# A minibinder for a bacterial FMN reductase

Target, FMN reductase: MTNSSPRILGIGGGTRPGSSAERYLQLALSAAEKAGATTTFLGAHSLRLPLYEPSAAADGAAQQLVEELRRADGIIIASPGYHGTVSGFMKNALDYAEETRSDKRPYFSERAVGCMAVAGGWQAAVGTMASLREIVHALRGWPTPMGVAINISEAPLDSVGACQSTSVVQQIQLMASQVVEFANLSTHRQL

Starting binder, 63 residues: GAEELAKKVAKRAKKLPEIDQAYVGLVAKRYANEAKDKFPGDEEAQAEYVLKDVDEIVEDYEQ

In silico complex, binder last:
């Protein structure tokens, strides 16, 4: 038995690097690290995957995603809001969780999942976050009580990636701590 | 190590707008931390891991 740090996987963004979703995910992963986790970040370049087809041969990026899903002790997902829900880019990446259907921990089983939604308005941000929680439930994950809906018009990132909204920063910190705490409890149960 | 790797990252990102250069730097720091876990004690493998990801990110910006 080792006293190793929990592994938190962050997946987020859109088709282009440096999106608001990716940048807010970076803040969440930094908060998880401050809470004692090690993190893995999968952004735009890592999530540019073929449309998911069950049992199709997976390429290197799809293999990486599936391997990181298997290894994660907790997950943080940051999606933009498009047309009332998560982006198609994000949904396609999440569908790859099906490849773990026969694992000891299929899908998101036994993991807390921090949900973040980023949009240009409150209705879109809140609706997308709610949709993301439903997806996490369907994948047998434990959405943390704190989910973070970010209206970028009211919580913009500055040029160095810092968020000037104290409230959003505090919500991100709380959500990340909930993911890490659950991961620590789950890891200790396996001792 | 870290100073030399940071210079290589900066060189690769140099043609991007300043805000995107800053983001690549942030992400590279994260990948460097991941690389320490993946390749403990092997600074050369760590640097290759980081720079491969940075090259892919810069390529995505340029499409």
């Amino acid at each position: 038995m080792t006293n190793s740090s929990p592994r938190i996987l962050g997946i987020g963004g859109g088709t282009r690097p440096g999106s608001s979703a990716e940048r807010y995910l970076q803040l969440a992963l930094s908060a998880a690290e401050k809470a004692g986790a090690t993190t893995t970040f999968l952004g735009a370049h890592s999530l540019r995957l073929p449309l998911y087809e069950p049992s199709a041969a997976a390429d290197g990026a799809a293999q990486q995603l599936v391997e990181e899903l298997r290894r994660a002790d907790g997950i943080i997902i940051a999606s933009p809001g498009y047309h009332g829900t998560v982006s198609g880019f994000m949904k396609n990446a999440l569908d790859y969780a099906e490849e773990t259907r026969s694992d000891k921990r299929p899908y998101f089983s036994e993991r807390a999942v921090g949900c973040m939604a980023v949009a240009g308005g409150w209705q879109a941000a809140v609706g997308t976050m709610a949709s993301l929680r439903e997806i996490v439930h369907a994948l047998r994950g434990w959405p943390t009580p704190m989910g973070v809906a970010i209206n970028i018009s009211e919580a913009p990132l500055d040029s160095v990636g810092a968020c000037q909204s104290t409230s959003v920063v505090q919500q991100i910190q709380l959500m990340a701590s909930q993911v890490v705490e659950f991961a620590n409890l789950s890891t200790h149960r396996q001792l | 190590g870290a100073e030399e790797l940071a210079k290589k990252v900066a060189k690769r990102a140099k043609k991007l707008p300043e805000i995107d250069q800053a983001y690549v730097g942030l992400v590279a720091k994260r990948y460097a931390n991941e690389a320490k876990d993946k390749f403990p004690g092997d600074e050369e493998a760590q640097a290759e891991y980081v720079l491969k990801d940075v090259d892919e990110i810069v390529e995505d910006y340029e499409q």

The site spans a target helix carrying Glu22, Arg23, Gln26 and Glu33, a strand from Thr38 to Phe41, and a patch around Pro17, His45 and Arg48. The binder's helix 2 lies across the helix and strand, while its helix 3 faces the patch.

All structures and binding effects here are computed, not measured. Each mutant is compared with the parent, the best design up to that point.

## Along binder helix 2

Problem: What happens on changing isoleucine 19 to glutamate and aspartate 37 to arginine?

Solution: The mutant is a better predicted binder and becomes the parent. Position 37 trades a salt bridge with target Arg7 for packing on Thr38 and a hydrogen bond to the Thr39 backbone, which arginine's length may allow. Ile19 rests on target Ser159, whereas Glu19 only grazes it and Arg23. Either substitution could be responsible.

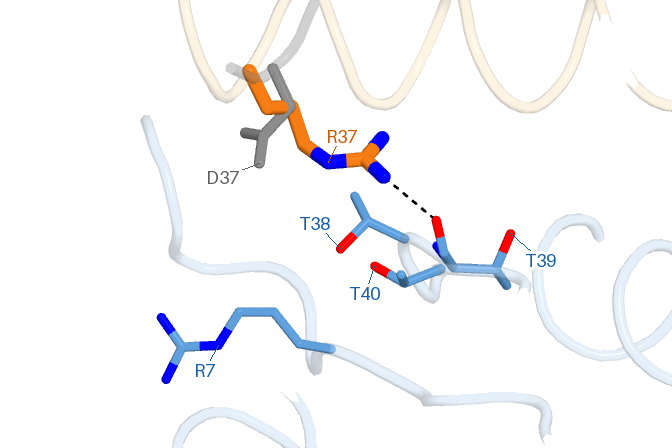
Aspartate 37 to arginine near target Arg7, Thr38 and Thr39, with the old side chain gray, the new one orange and target residues blue. These views use one predicted model apiece and draw its polar contacts as dashes; some don't hold up in repeat predictions, and the text doesn't count them.

Problem: How does aspartate 20 to proline fare with tyrosine 23 to phenylalanine?

Solution: It makes a far poorer predicted binder, with no reliable placement on the target. In the parent, Asp20 pairs with target Arg23, and Tyr23 lies against Gly18, Glu22, Arg23 and Gln26, hydrogen-bonding to Glu22. Phenylalanine lacks the hydroxyl, while proline removes a charge and may strain the helix.

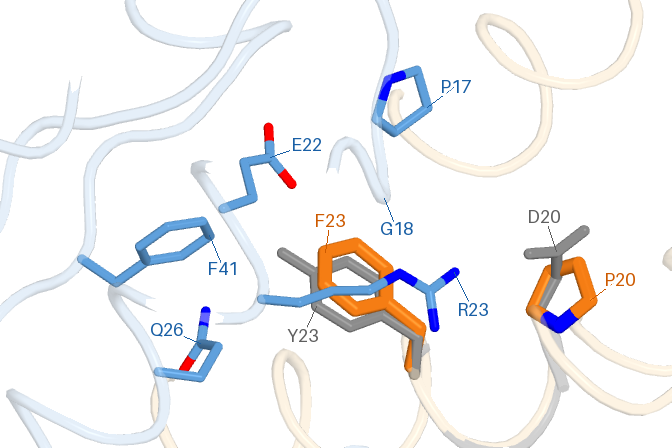
Aspartate 20 to proline and tyrosine 23 to phenylalanine, overlaid on the parent's pose near target Glu22 and Arg23.

Problem: What about tyrosine 23 to glutamate and tyrosine 61 to aspartate?

Solution: Again the predicted binder is much poorer, and its position is uncertain. Two packing rings are gone, including the one on target Pro17, and Glu23 would put a negative charge beside target Glu22.

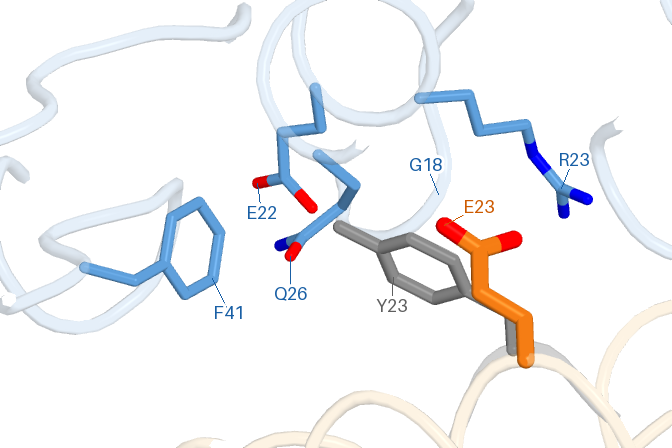
Tyrosine 23 to glutamate, overlaid on the parent's pose near target Glu22, Arg23 and Gln26.

## Around target Pro17 and His45

Problem: What follows from lysine 11 to glutamate and aspartate 60 to alanine?

Solution: A better predicted binder results, and it becomes the parent. Ala60 gives up the salt bridge to target Arg48 but fits against His45 as well as Pro17. Binder Tyr31 also gains hydrogen bonds to His45 and the Phe41 backbone. Position 11, in helix 1, has no lasting target contact, though an indirect contribution is possible.

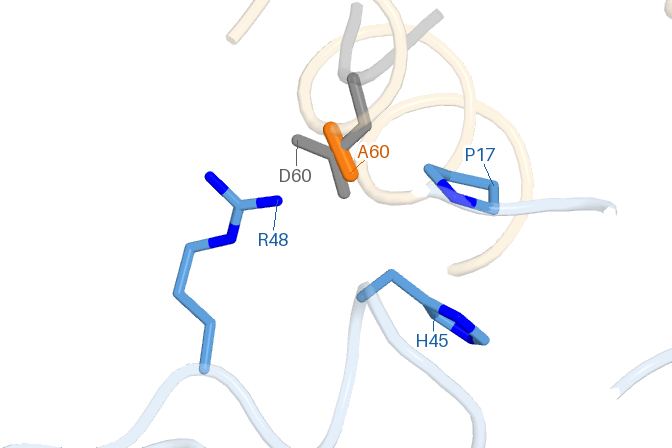
Aspartate 60 to alanine beside target Pro17, His45 and Arg48.

Problem: What is the effect of arginine 37 to lysine with isoleucine 57 to glycine?

Solution: This mutant is a poorer predicted binder. Lys37 still touches target Thr38 but loses the bond to the Thr39 backbone. Gly57 hardly reaches Pro17 and His45, where isoleucine packs, and glycine may also loosen helix 3.

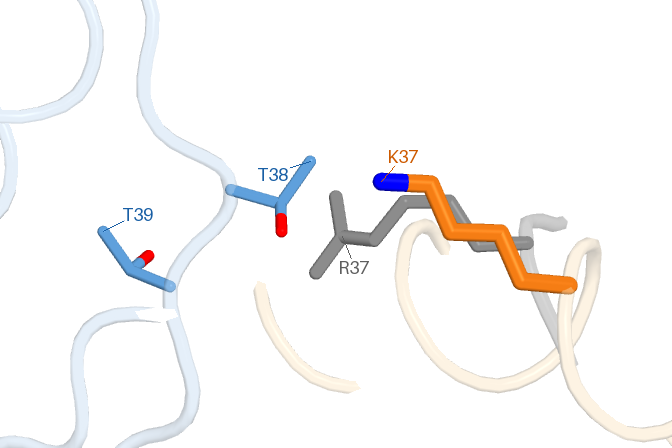
Arginine 37 to lysine beside target Thr38 and Thr39.

## The middle of the interface and its flanks

Problem: How do arginine 30 to tyrosine and alanine 60 to tyrosine affect the design?

Solution: They yield a far poorer predicted binder with no dependable pose. The parent's Arg30 hydrogen-bonds to target Gln26, Ser30 and Thr39, packs on Leu29 and Phe41, and forms a salt bridge with Glu33. Tyrosine cannot reproduce that charged network, and a ring at 60 may crowd the patch.

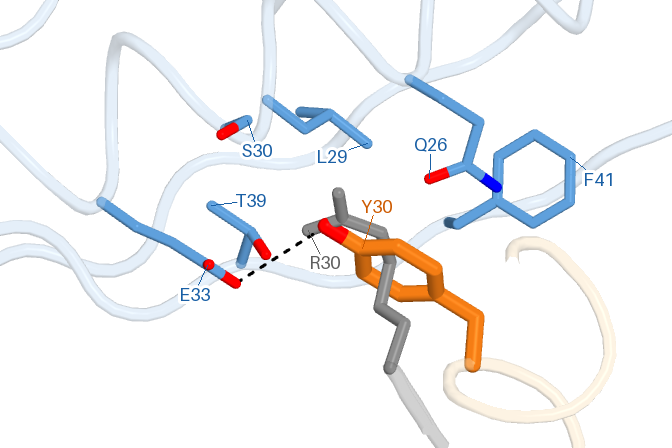
Arginine 30 to tyrosine among target Gln26, Ser30, Glu33, Thr39 and Phe41.

Problem: What comes of tyrosine 23 to lysine and glutamate 34 to valine?

Solution: The result is a much poorer predicted binder that cannot be placed with confidence. Lysine might pair with target Glu22, but it lacks the ring and would sit near Arg23. Valine's side chain cannot replace Glu34's hydrogen bond to the target Phe41 backbone.

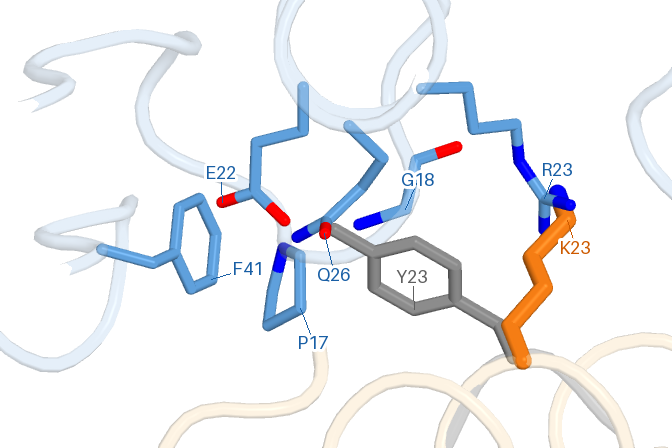
Tyrosine 23 to lysine, overlaid on the parent's pose near target Glu22, Arg23 and Gln26.

## The face of binder helix 3

Problem: What do isoleucine 57 to lysine and alanine 60 to isoleucine do?

Solution: Together they give a far poorer predicted binder, without a trustworthy pose. Both parent residues sit against target Pro17 and His45. A positive charge near Arg48, or branched bulk at 60, may suit this patch badly.

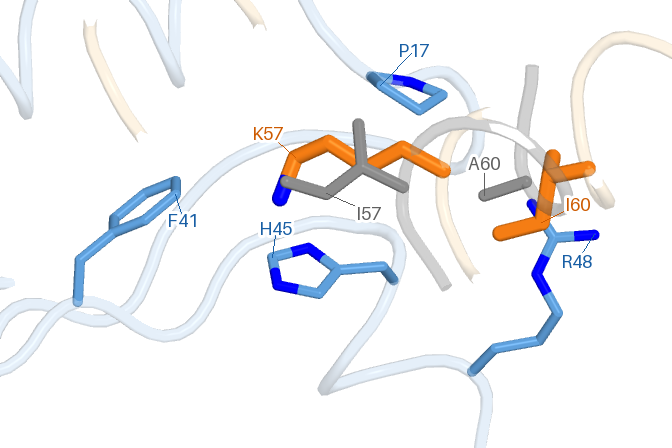
Isoleucine 57 to lysine and alanine 60 to isoleucine, overlaid on the parent's pose near target Pro17, His45 and Arg48.

Problem: And phenylalanine 39 to tyrosine with isoleucine 57 to methionine?

Solution: This pair makes a better predicted binder, which takes over as parent. Met57 touches the same target residues, Pro17 and His45, perhaps more comfortably because it is flexible. Binder Tyr61 gains a backbone hydrogen bond to Arg16. Position 39, in a binder loop, has no steady target contact before or after, and the substitutions' shares are unknown.

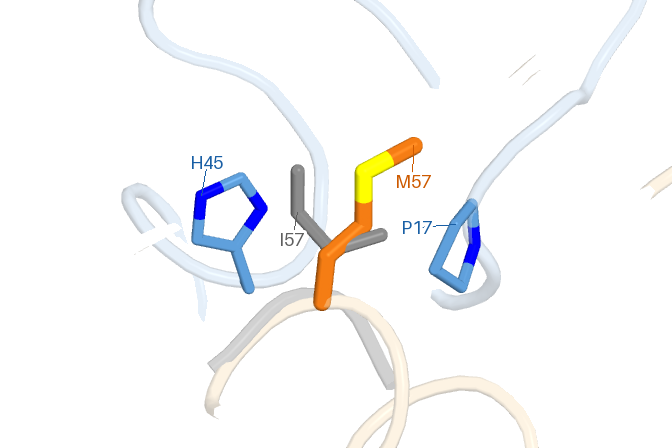
Isoleucine 57 to methionine beside target Pro17 and His45.

Problem: How does methionine 57 to isoleucine combine with alanine 60 to aspartate?

Solution: The combination is a far poorer predicted binder. Asp60 restores the salt bridge to target Arg48, but both positions lose His45 while keeping Pro17. That loss may matter, though it hardly explains so large a drop.

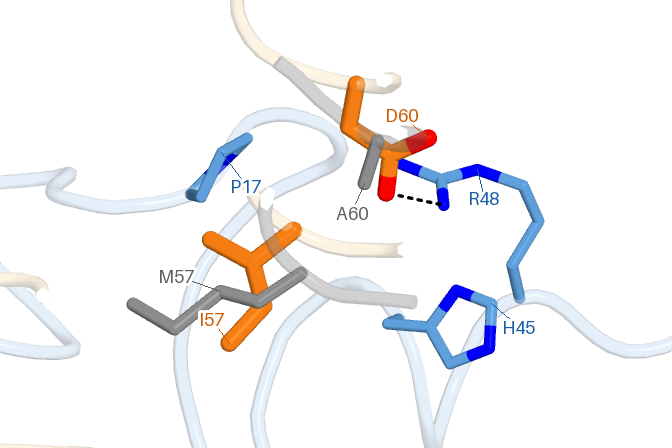
Methionine 57 to isoleucine and alanine 60 to aspartate beside target Pro17, His45 and Arg48.

## Between the target's helix and strand

Problem: What results from arginine 30 to tyrosine and tyrosine 61 to phenylalanine?

Solution: A much poorer predicted binder emerges. Tyr30 lies along target Thr39, Thr40 and Phe41, keeping the bond to Thr39 but none to Gln26, Ser30 or Glu33. Phe61 touches Pro17 and Gly18, but its backbone bond to Arg16 is gone.

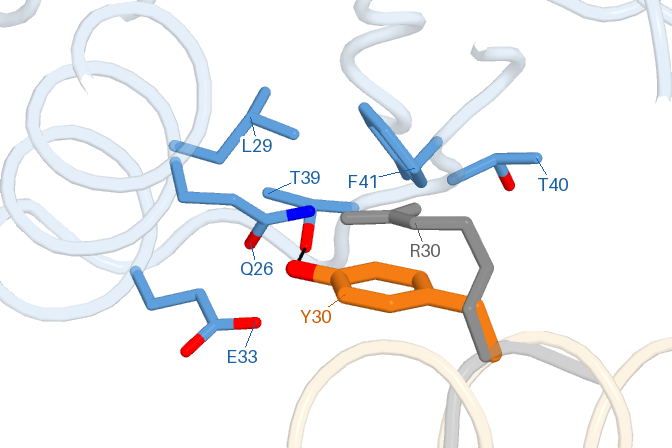
Arginine 30 to tyrosine near target Gln26, Glu33 and Phe41, with the parent overlaid on the mutant's pose.

Problem: What if arginine 30 to tyrosine accompanies glutamate 34 to tyrosine?

Solution: The mutant is a poorer predicted binder. Tyr30 bonds to target Gln26 and packs along the strand, but the Glu33 salt bridge is absent. Tyr34 leaves Thr40 and Phe41 for Gln64 and Glu67, new contacts that apparently do not compensate.

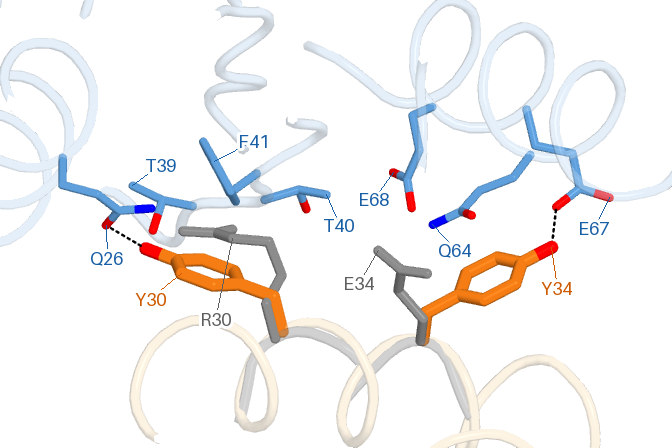
Arginine 30 to tyrosine and glutamate 34 to tyrosine near target Gln26, Phe41, Gln64 and Glu67, with the parent overlaid on the mutant's pose.

## The edges of the site

Problem: How does aspartate 53 to histidine fare with alanine 60 to aspartate?

Solution: It gives a better predicted binder, the new parent. Asp60 keeps its packing on target Pro17 and His45, adding a salt bridge to Arg48, a hydrogen bond to His45 and a backbone bond to Arg16. Position 53 loses its faint touch on His45. The earlier Asp60 mutant had Ile57 and Asp53, so aspartate's value seems to depend on its neighbours.

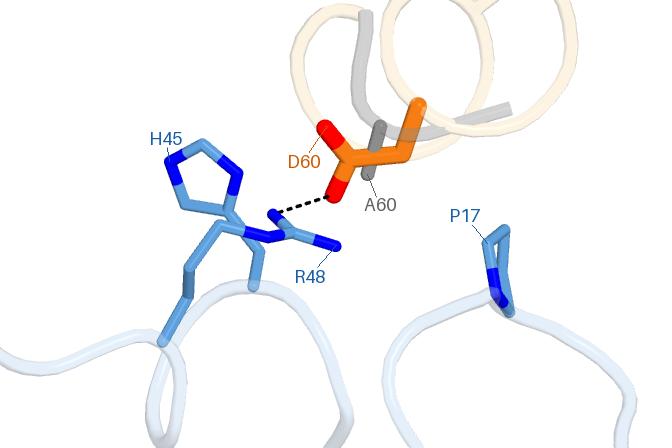
Alanine 60 to aspartate beside target Pro17, His45 and Arg48.

Problem: What about valine 27 to leucine and aspartate 60 to tyrosine?

Solution: This is a far poorer predicted binder. Tyr60 contacts target Pro17 and hydrogen-bonds to Arg48, but loses the charge pairing and the bonds to His45 and Arg16. Leu27 adds Gln26 to its Phe41 contact and may disturb binder Tyr23, whose bond to Gln26 disappears.

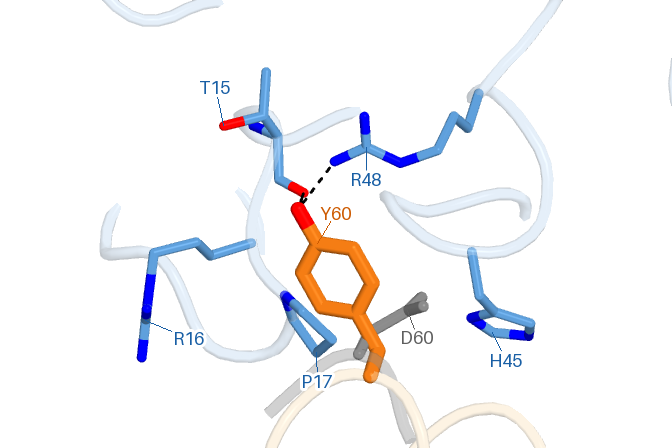
Aspartate 60 to tyrosine among target Arg16, Pro17, His45 and Arg48.

Problem: What follows from aspartate 20 to glutamate and arginine 37 to leucine?

Solution: The predicted binder is poorer, so the parent stays. Despite its equal charge, Glu20 loses the salt bridge to target Arg23, suggesting that length matters. Leu37 touches Thr38, but its side chain cannot bond to the Thr39 backbone.

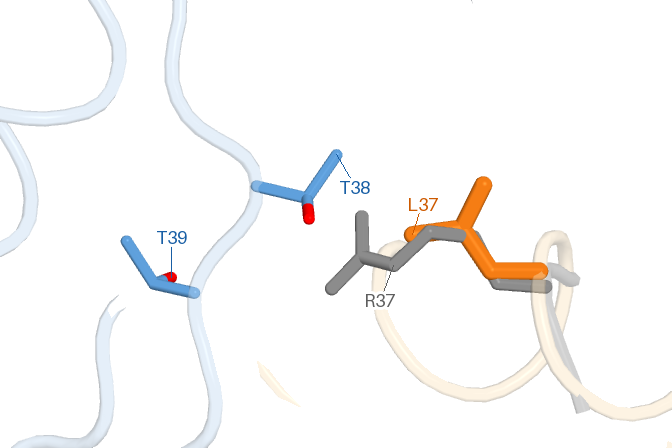
Arginine 37 to leucine beside target Thr38 and Thr39.

## The design and its target

The best design, a far better predicted binder than the start, has a confidently modelled interface and carries Glu11, Glu19, Arg37, Tyr39, His53 and Met57, with position 60 back at aspartate: GAEELAKKVAERAKKLPEEDQAYVGLVAKRYANEAKRKYPGDEEAQAEYVLKHVDEMVEDYEQ

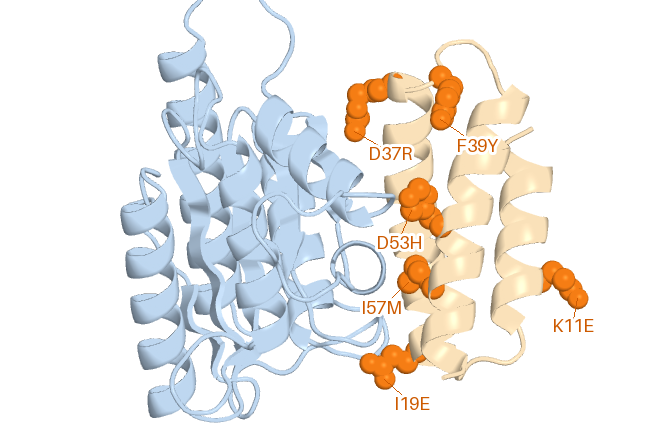
The final complex, with the target pale blue, the binder pale orange and side chains that differ from the start as orange spheres.

Because substitutions come in pairs, preferences at single positions are inferences. On helix 2, the predictions favor arginine at 30, linking the target's helix and strand, and tyrosine at 23, with a ring for packing and a hydroxyl for hydrogen bonding. They favor acids at 19 and 20 facing target Arg23, specifically aspartate at 20. Along the target strand, Val27 and Tyr31 cover Phe41, while Glu34 and Arg37 bond to the backbone.

On helix 3, they favor methionine at 57, tyrosine at 61 against target Pro17, and a small residue at 60: alanine, or aspartate alongside His53 and Met57. They argue against replacing Tyr23 or Arg30, putting glycine or lysine at 57, and adding bulk at 60.